# Reshaping a minibinder for a carbohydrate-binding protein

Our starting design is a 64-residue minibinder that lays its third strand along a strand of the target, with a helix alongside. The target is a carbohydrate-binding module family 20 domain-containing protein from Kitasatospora cineracea.

Target sequence: MSSAPRRGDTAAAGTISPIDERWNVSDGAPAAAAFHATATTAYGQNPYLAGNLAELGGWDPAKAVPLTTGSGSYPVWSAGLQLPAGTPIAYEYLLKNPDGTVIWESGDNRTATTPPTGTFTADDTWR

Starting design: LITYKKYFDEYGNLMVYFYDEDGEEIAVWIPKADKLSEKEIEEKIEKAKELVENPFREAKEARQ

Modelled complex:
Amino acid sequence: MSSAPRRGDTAAAGTISPIDERWNVSDGAPAAAAFHATATTAYGQNPYLAGNLAELGGWDPAKAVPLTTGSGSYPVWSAGLQLPAGTPIAYEYLLKNPDGTVIWESGDNRTATTPPTGTFTADDTWR
Amino acid sequence: LITYKKYFDEYGNLMVYFYDEDGEEIAVWIPKADKLSEKEIEEKIEKAKELVENPFREAKEARQ
Repeated sequence: MSSAPRRGDTAAAGTISPIDERWNVSDGAPAAAAFHATATTAYGQNPYLAGNLAELGGWDPAKAVPLTTGSGSYPVWSAGLQLPAGTPIAYEYLLKNPDGTVIWESGDNRTATTPPTGTFTADDTWR
Repeated sequence: LITYKKYFDEYGNLMVYFYDEDGEEIAVWIPKADKLSEKEIEEKIEKAKELVENPFREAKEARQ
């Protein structure tokens, strides 16, 4: 039962590795994060960003971060948010359909570590 | 040929995992599926299957 593959499974993705290196002792200011995802969408589909952190909705599609685009930017969809600095994250993109169903992108979760200072940027293509 | 497995979560939503013949996996989440009839669930799964066909085709082309 619990062995099913889980984009919505937060337990393993939420494991925090202790970091005791000097750069981790910054004043705790959050990192600015910019996510860019290239995705073509059908009429009525909207892409969102989901991930293991509370700021990323804790893998709950209802709490996923909306991505936006404009006529000059499509098919690139973007979101900006604040994330904890120096923090390992796991995330994936999803498409919400007009009837409320959600399609997750294929493949393993994307992973990264936010910087201790400065801006985190992801430039991804829907898989 | 696309197959699938489905699982309810603790909040009554349904996760449907579709697989192509090469084992590629695409997950679809259906909110509040515990409030739907069996017929409604089957209809949403069939629509979801149609929606994942292009993503599976694109994934196969990327492997080739």

On that third strand, binder A27 and W29 form backbone hydrogen bonds with target W104 and V102. Binder M15 and A27 rest against target W104, W29 against P61 and V102, V28 and L51 against I103, I30 against T101, and P31 against G100. From the helix, binder K44 forms a salt bridge with target D99.

Every structure and outcome here is computed, and none is measured. Each mutant is compared with the parent sequence, the best design up to that point.

## 1. Position 47

Our first substitution, K47→I, is predicted to be neutral. The helix lysine only grazes target D99, and isoleucine makes no lasting contact, so there is probably little to lose. Binder M15 also leaves target W104, at no apparent cost. We keep the parent sequence.

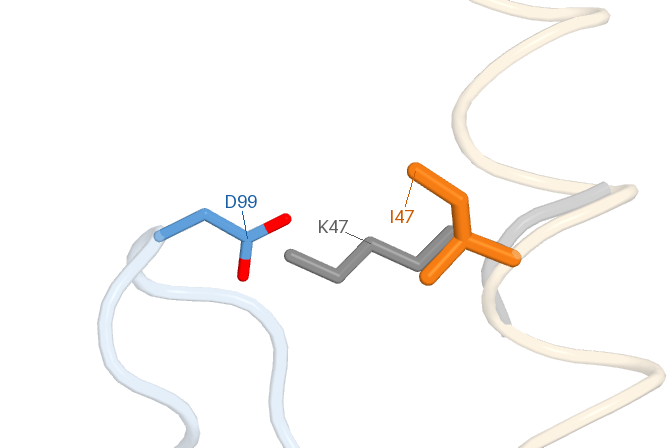
K47→I beside target D99, with the old side chain in gray, the new in orange and the target in blue. In every panel, a dashed line is a polar contact in that particular model; a bond that most other predictions lack is treated as absent in the text.

## 2. Position 19

With Y19→G, the mutant comes out behind in the prediction. This second-strand tyrosine has no steady hold on the target, yet without it the binder cannot be placed reliably. Glycine may weaken the binder's own sheet.

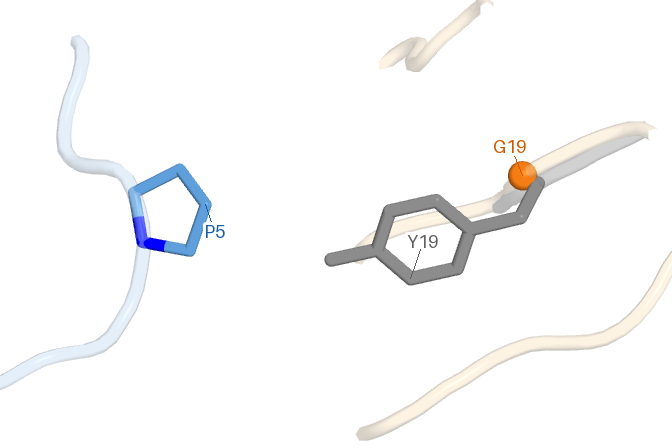
Y19→G near target P5, overlaid on the parent's pose.

## 3. Positions 25 and 27

Combining E25→A and A27→V gives what is expected to be a weaker binder. In the parent, E25 skims target S106 and G107 while A27 pairs with target W104. The mutant has no dependable placement, and we cannot tell which substitution is responsible.

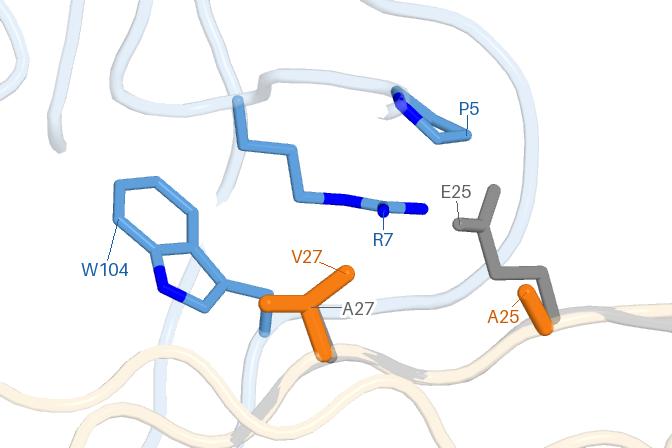
E25→A and A27→V on the parent's pose, with target P5, R7 and W104.

## 4. Positions 25 and 30

E25→Q with I30→M is predicted to be deleterious, and the binding position becomes uncertain. Glutamine removes a charge at the interface's rim, while methionine replaces the branched side chain lying on target T101. Isoleucine generally suits a strand better, but either change could matter.

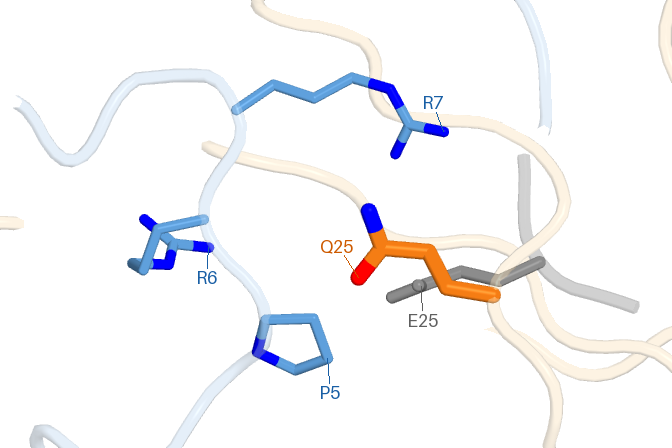
E25→Q near target P5, R6 and R7, overlaid on the parent's pose.

## 5. Position 28

V28→L, on its own, comes out behind in the prediction. Valine nestles against target I103, whereas the leucine mutant finds no convincing fit. Both are hydrophobic, so I suspect shape: leucine is longer and branches farther from the backbone.

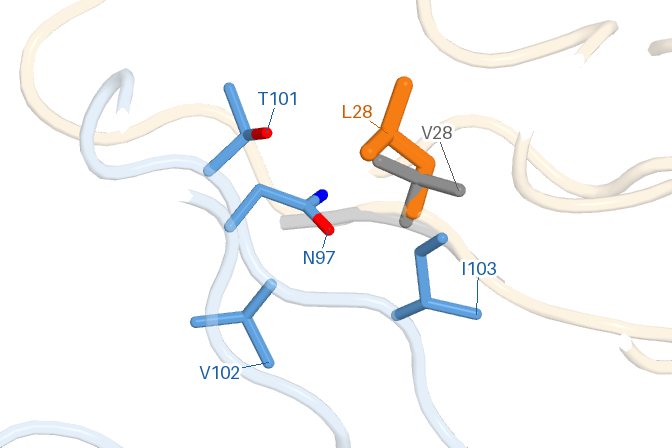
V28→L with target N97, T101, V102 and I103.

## 6. Positions 25 and 28

The mutant carrying E25→K and V28→A is expected to be a weaker binder, with no trustworthy pose. Lysine reverses the rim charge, and alanine offers target I103 less surface. Position 28 may need valine's particular size, though the second substitution clouds that reading.

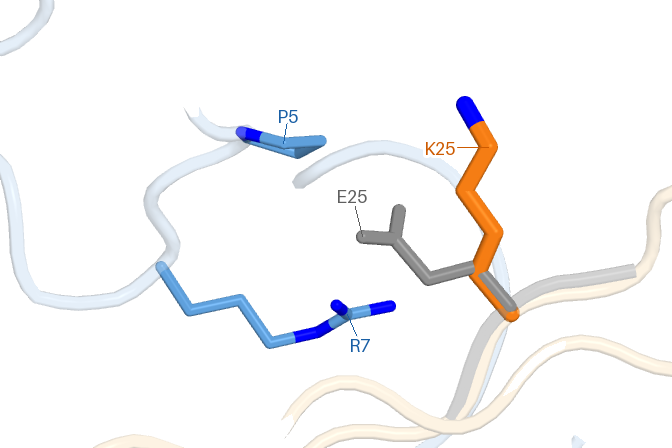
E25→K near target P5 and R7, overlaid on the parent's pose.

## 7. Positions 7 and 27

Together, Y7→G and A27→S are predicted to be deleterious, leaving the complex poorly defined. Binder Y7, in the first strand, has no sustained target contact, so glycine might loosen the fold. Serine, meanwhile, puts a hydroxyl where alanine meets target W104. The effects cannot be separated.

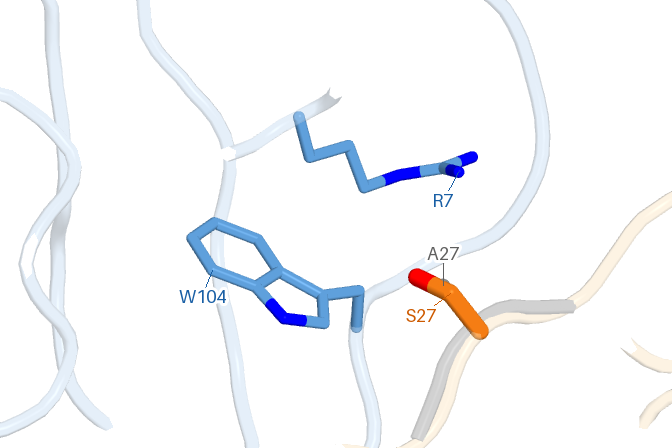
A27→S on the parent's pose, with target R7 and W104.

## 8. Position 24

Shortening a side chain with E24→D is predicted to be neutral. Glutamate brushes target S106 and G107, while aspartate makes no regular contact and the binder shifts. That light touch seems dispensable, and the parent sequence stays.

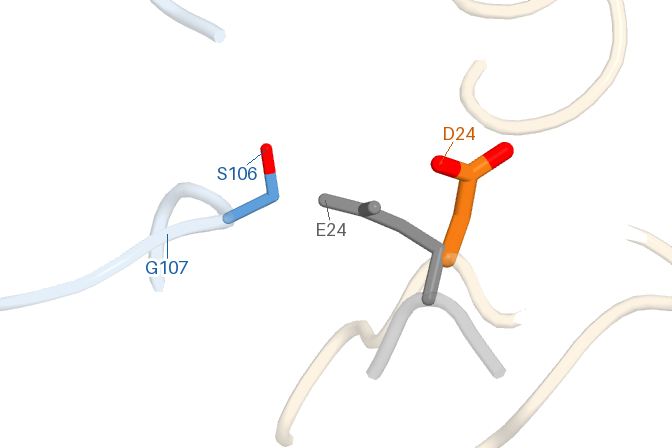
E24→D beside target S106 and G107.

## 9. Position 27

A27→E comes out ahead in the prediction. Like alanine, glutamate pairs its backbone with target W104 and lies against that residue, but the binder settles differently. Binder W29 trades side-chain contact with target V102 for W104, which M15 leaves. Binder K44 gains a hydrogen bond to the backbone of target D99 and leans on T101.

The benefit may come from this reseating, since position 27 keeps the same kinds of contact. E27 joins the parent sequence.

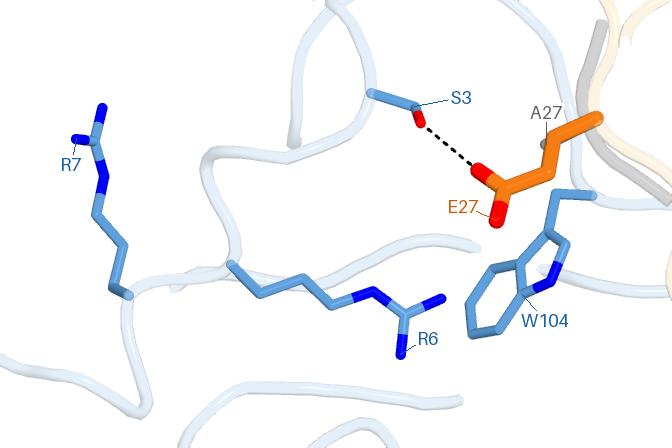
A27→E with target S3, R6, R7 and W104.

## 10. Positions 25 and 31

Introducing E25→Y and P31→Y puts the mutant far behind in the prediction, without a credible pose. E25 lightly touches target S106, and the loop proline sits against target G100. The bulky rings may crowd these spots, or the loop may miss proline's rigidity.

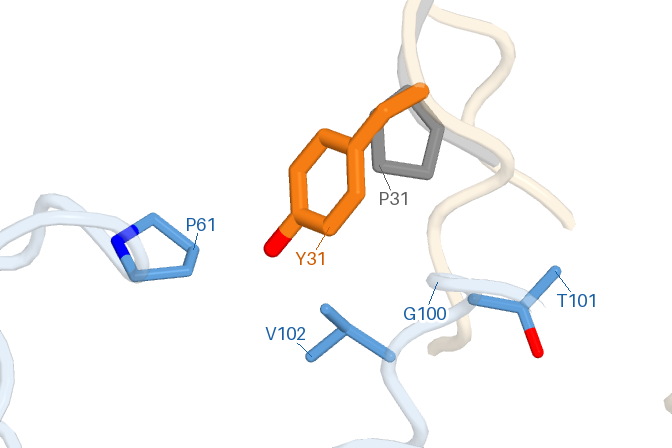
P31→Y on the parent's pose, with target P61, G100, T101 and V102.

## 11. Position 27

With E27→L, we have what is expected to be a weaker binder. Glutamate pairs with and lies along target W104, but the leucine mutant cannot be positioned with confidence. A hydrophobic side chain is evidently not enough beside this tryptophan; glutamate's charge or unbranched shape may suit it better.

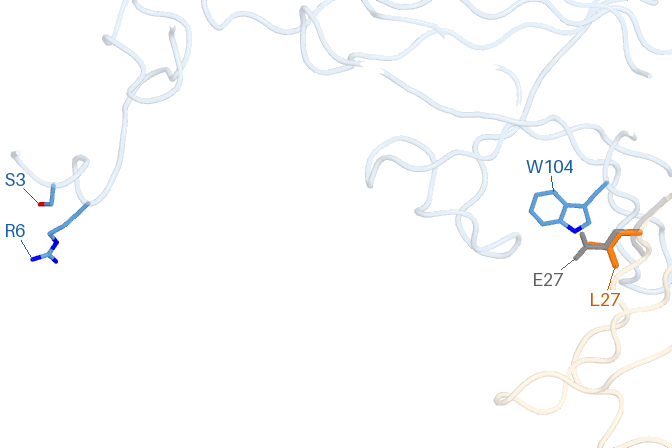
E27→L with target S3, R6 and W104.

## 12. Positions 27 and 29

E27→A plus W29→L is predicted to be strongly deleterious, and no reliable arrangement emerges. The first undoes our earlier gain. The second removes a broad ring touching target P61 and W104. Since the starting design holds its pose with alanine at 27, losing tryptophan probably contributes.

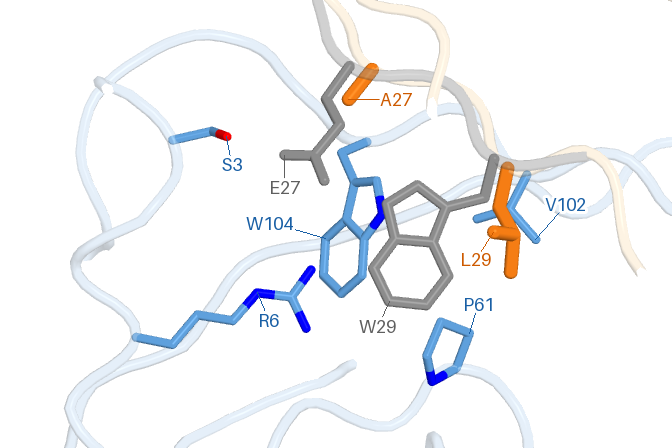
E27→A and W29→L on the parent's pose, with target S3, R6, P61, V102 and W104.

## 13. Position 53

The charge reversal E53→K comes out about level in the prediction. Neither residue engages the target from this helix position, which likely explains the indifference. We leave the parent sequence as it is.

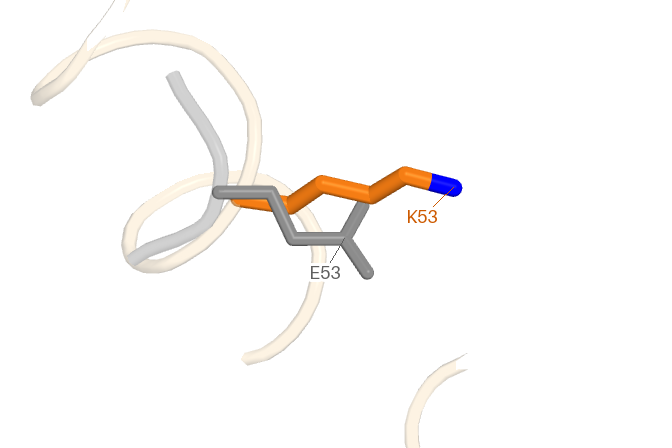
E53→K, with no target residue close enough to draw.

## 14. Positions 55 and 58

Making P55→M and E58→R together yields what is expected to be a much stronger binder. Both original helix residues merely skim target T40. Now methionine reaches the hydrophobic side chains of target I103 and W126, and arginine forms a hydrogen bond with T40. Removing proline may also steady the helix.

As the binder shifts, its E25 gains a backbone hydrogen bond to target S106, P31 leaves target G100, and K44 loses its salt bridge with target D99. The credit belongs to the pair, and both substitutions enter the parent sequence.

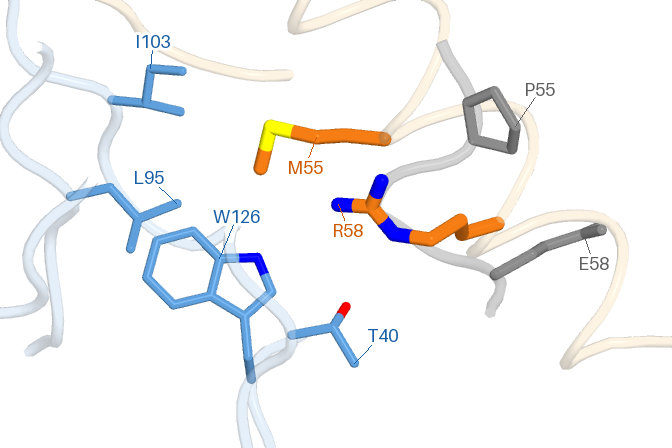
P55→M and E58→R with target T40, L95, I103 and W126, the old binder overlaid on the new pose.

## 15. Position 26

For I26→G, the prediction puts the mutant far behind, with its placement unresolved. Isoleucine only grazes target I103, W104 and S106, so lost contact hardly explains this. More likely, flexible glycine unsettles the strand that pairs with the target.

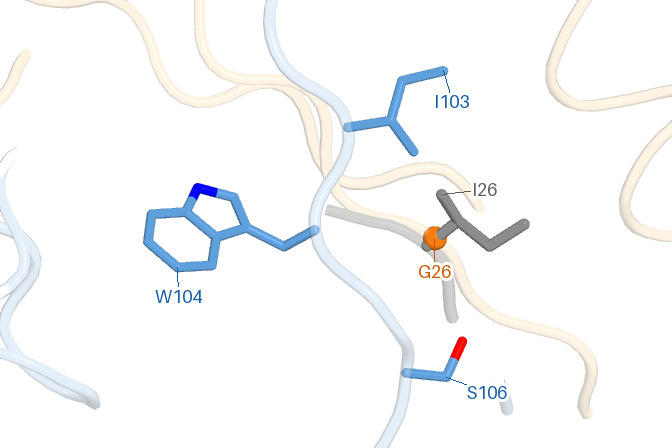
I26→G on the parent's pose, with target I103, W104 and S106.

## 16. Positions 27 and 55

E27→V with M55→R is expected to make a much weaker binder. Valine keeps the backbone pairing and contact with target W104, but not the salt bridge that E27 makes with target R7 in the current parent. Arginine gives up target I103 and W126, instead touching L95 and bonding to the backbone of T40.

The binder moves, and its W29, P31 and K44 return to roughly their starting contacts. Losing either the charge pair or the hydrophobic contact could account for the drop.

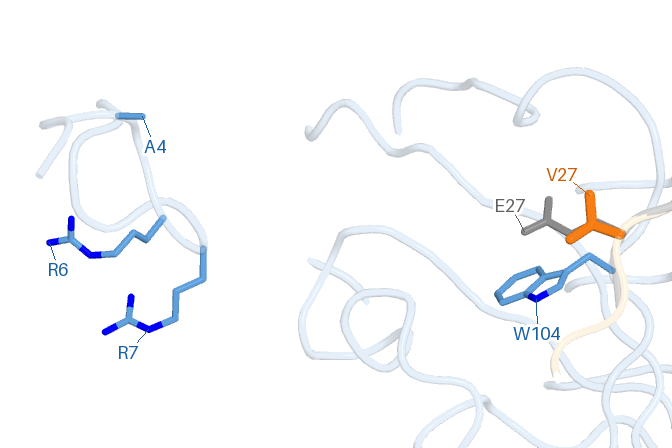
E27→V with target A4, R6, R7 and W104.

## What this target wants

The best design overall is mutant 14, carrying A27→E, P55→M and E58→R. It comes out far ahead of the start in the prediction, with a confidently modelled interface.

Final design: LITYKKYFDEYGNLMVYFYDEDGEEIEVWIPKADKLSEKEIEEKIEKAKELVENMFRRAKEARQ

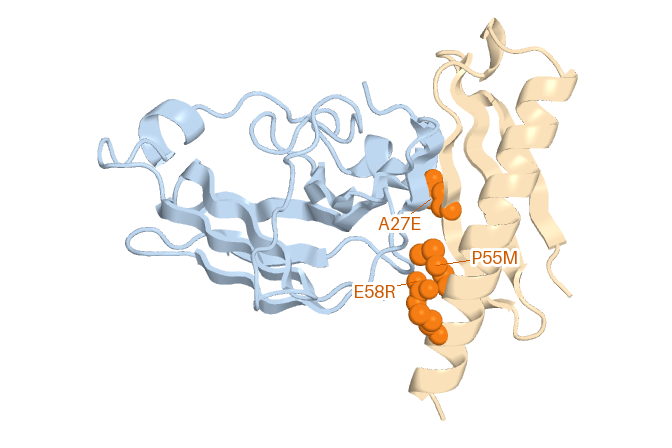
The final complex, with the target in pale blue, the binder in pale orange and the substituted side chains as orange spheres.

The predictions favor a firm binder strand that bonds through its backbone to target V102, W104 and S106. Along it, they favor glutamate at 27, lying on target W104 and pairing with R7; compact valine at 28 against I103; and a large aromatic at 29 spanning P61 and W104. Isoleucines at 26 and 30 appear worth keeping.

On the binder's helix, the favored arrangement has K44 reaching target D99 and T101, hydrophobic L51 on I103, and M55 on I103 and W126, together with R58 donating a hydrogen bond to T40. Positions 24, 47 and 53 tolerate the substitutions tried.

The predictions argue against glycine in the binder's strands, even away from the target, and against leucine at 27 or 28. With less certainty, because these come only from combined substitutions, they discourage replacing E25 or P31, shrinking W29, or putting a charge at 55.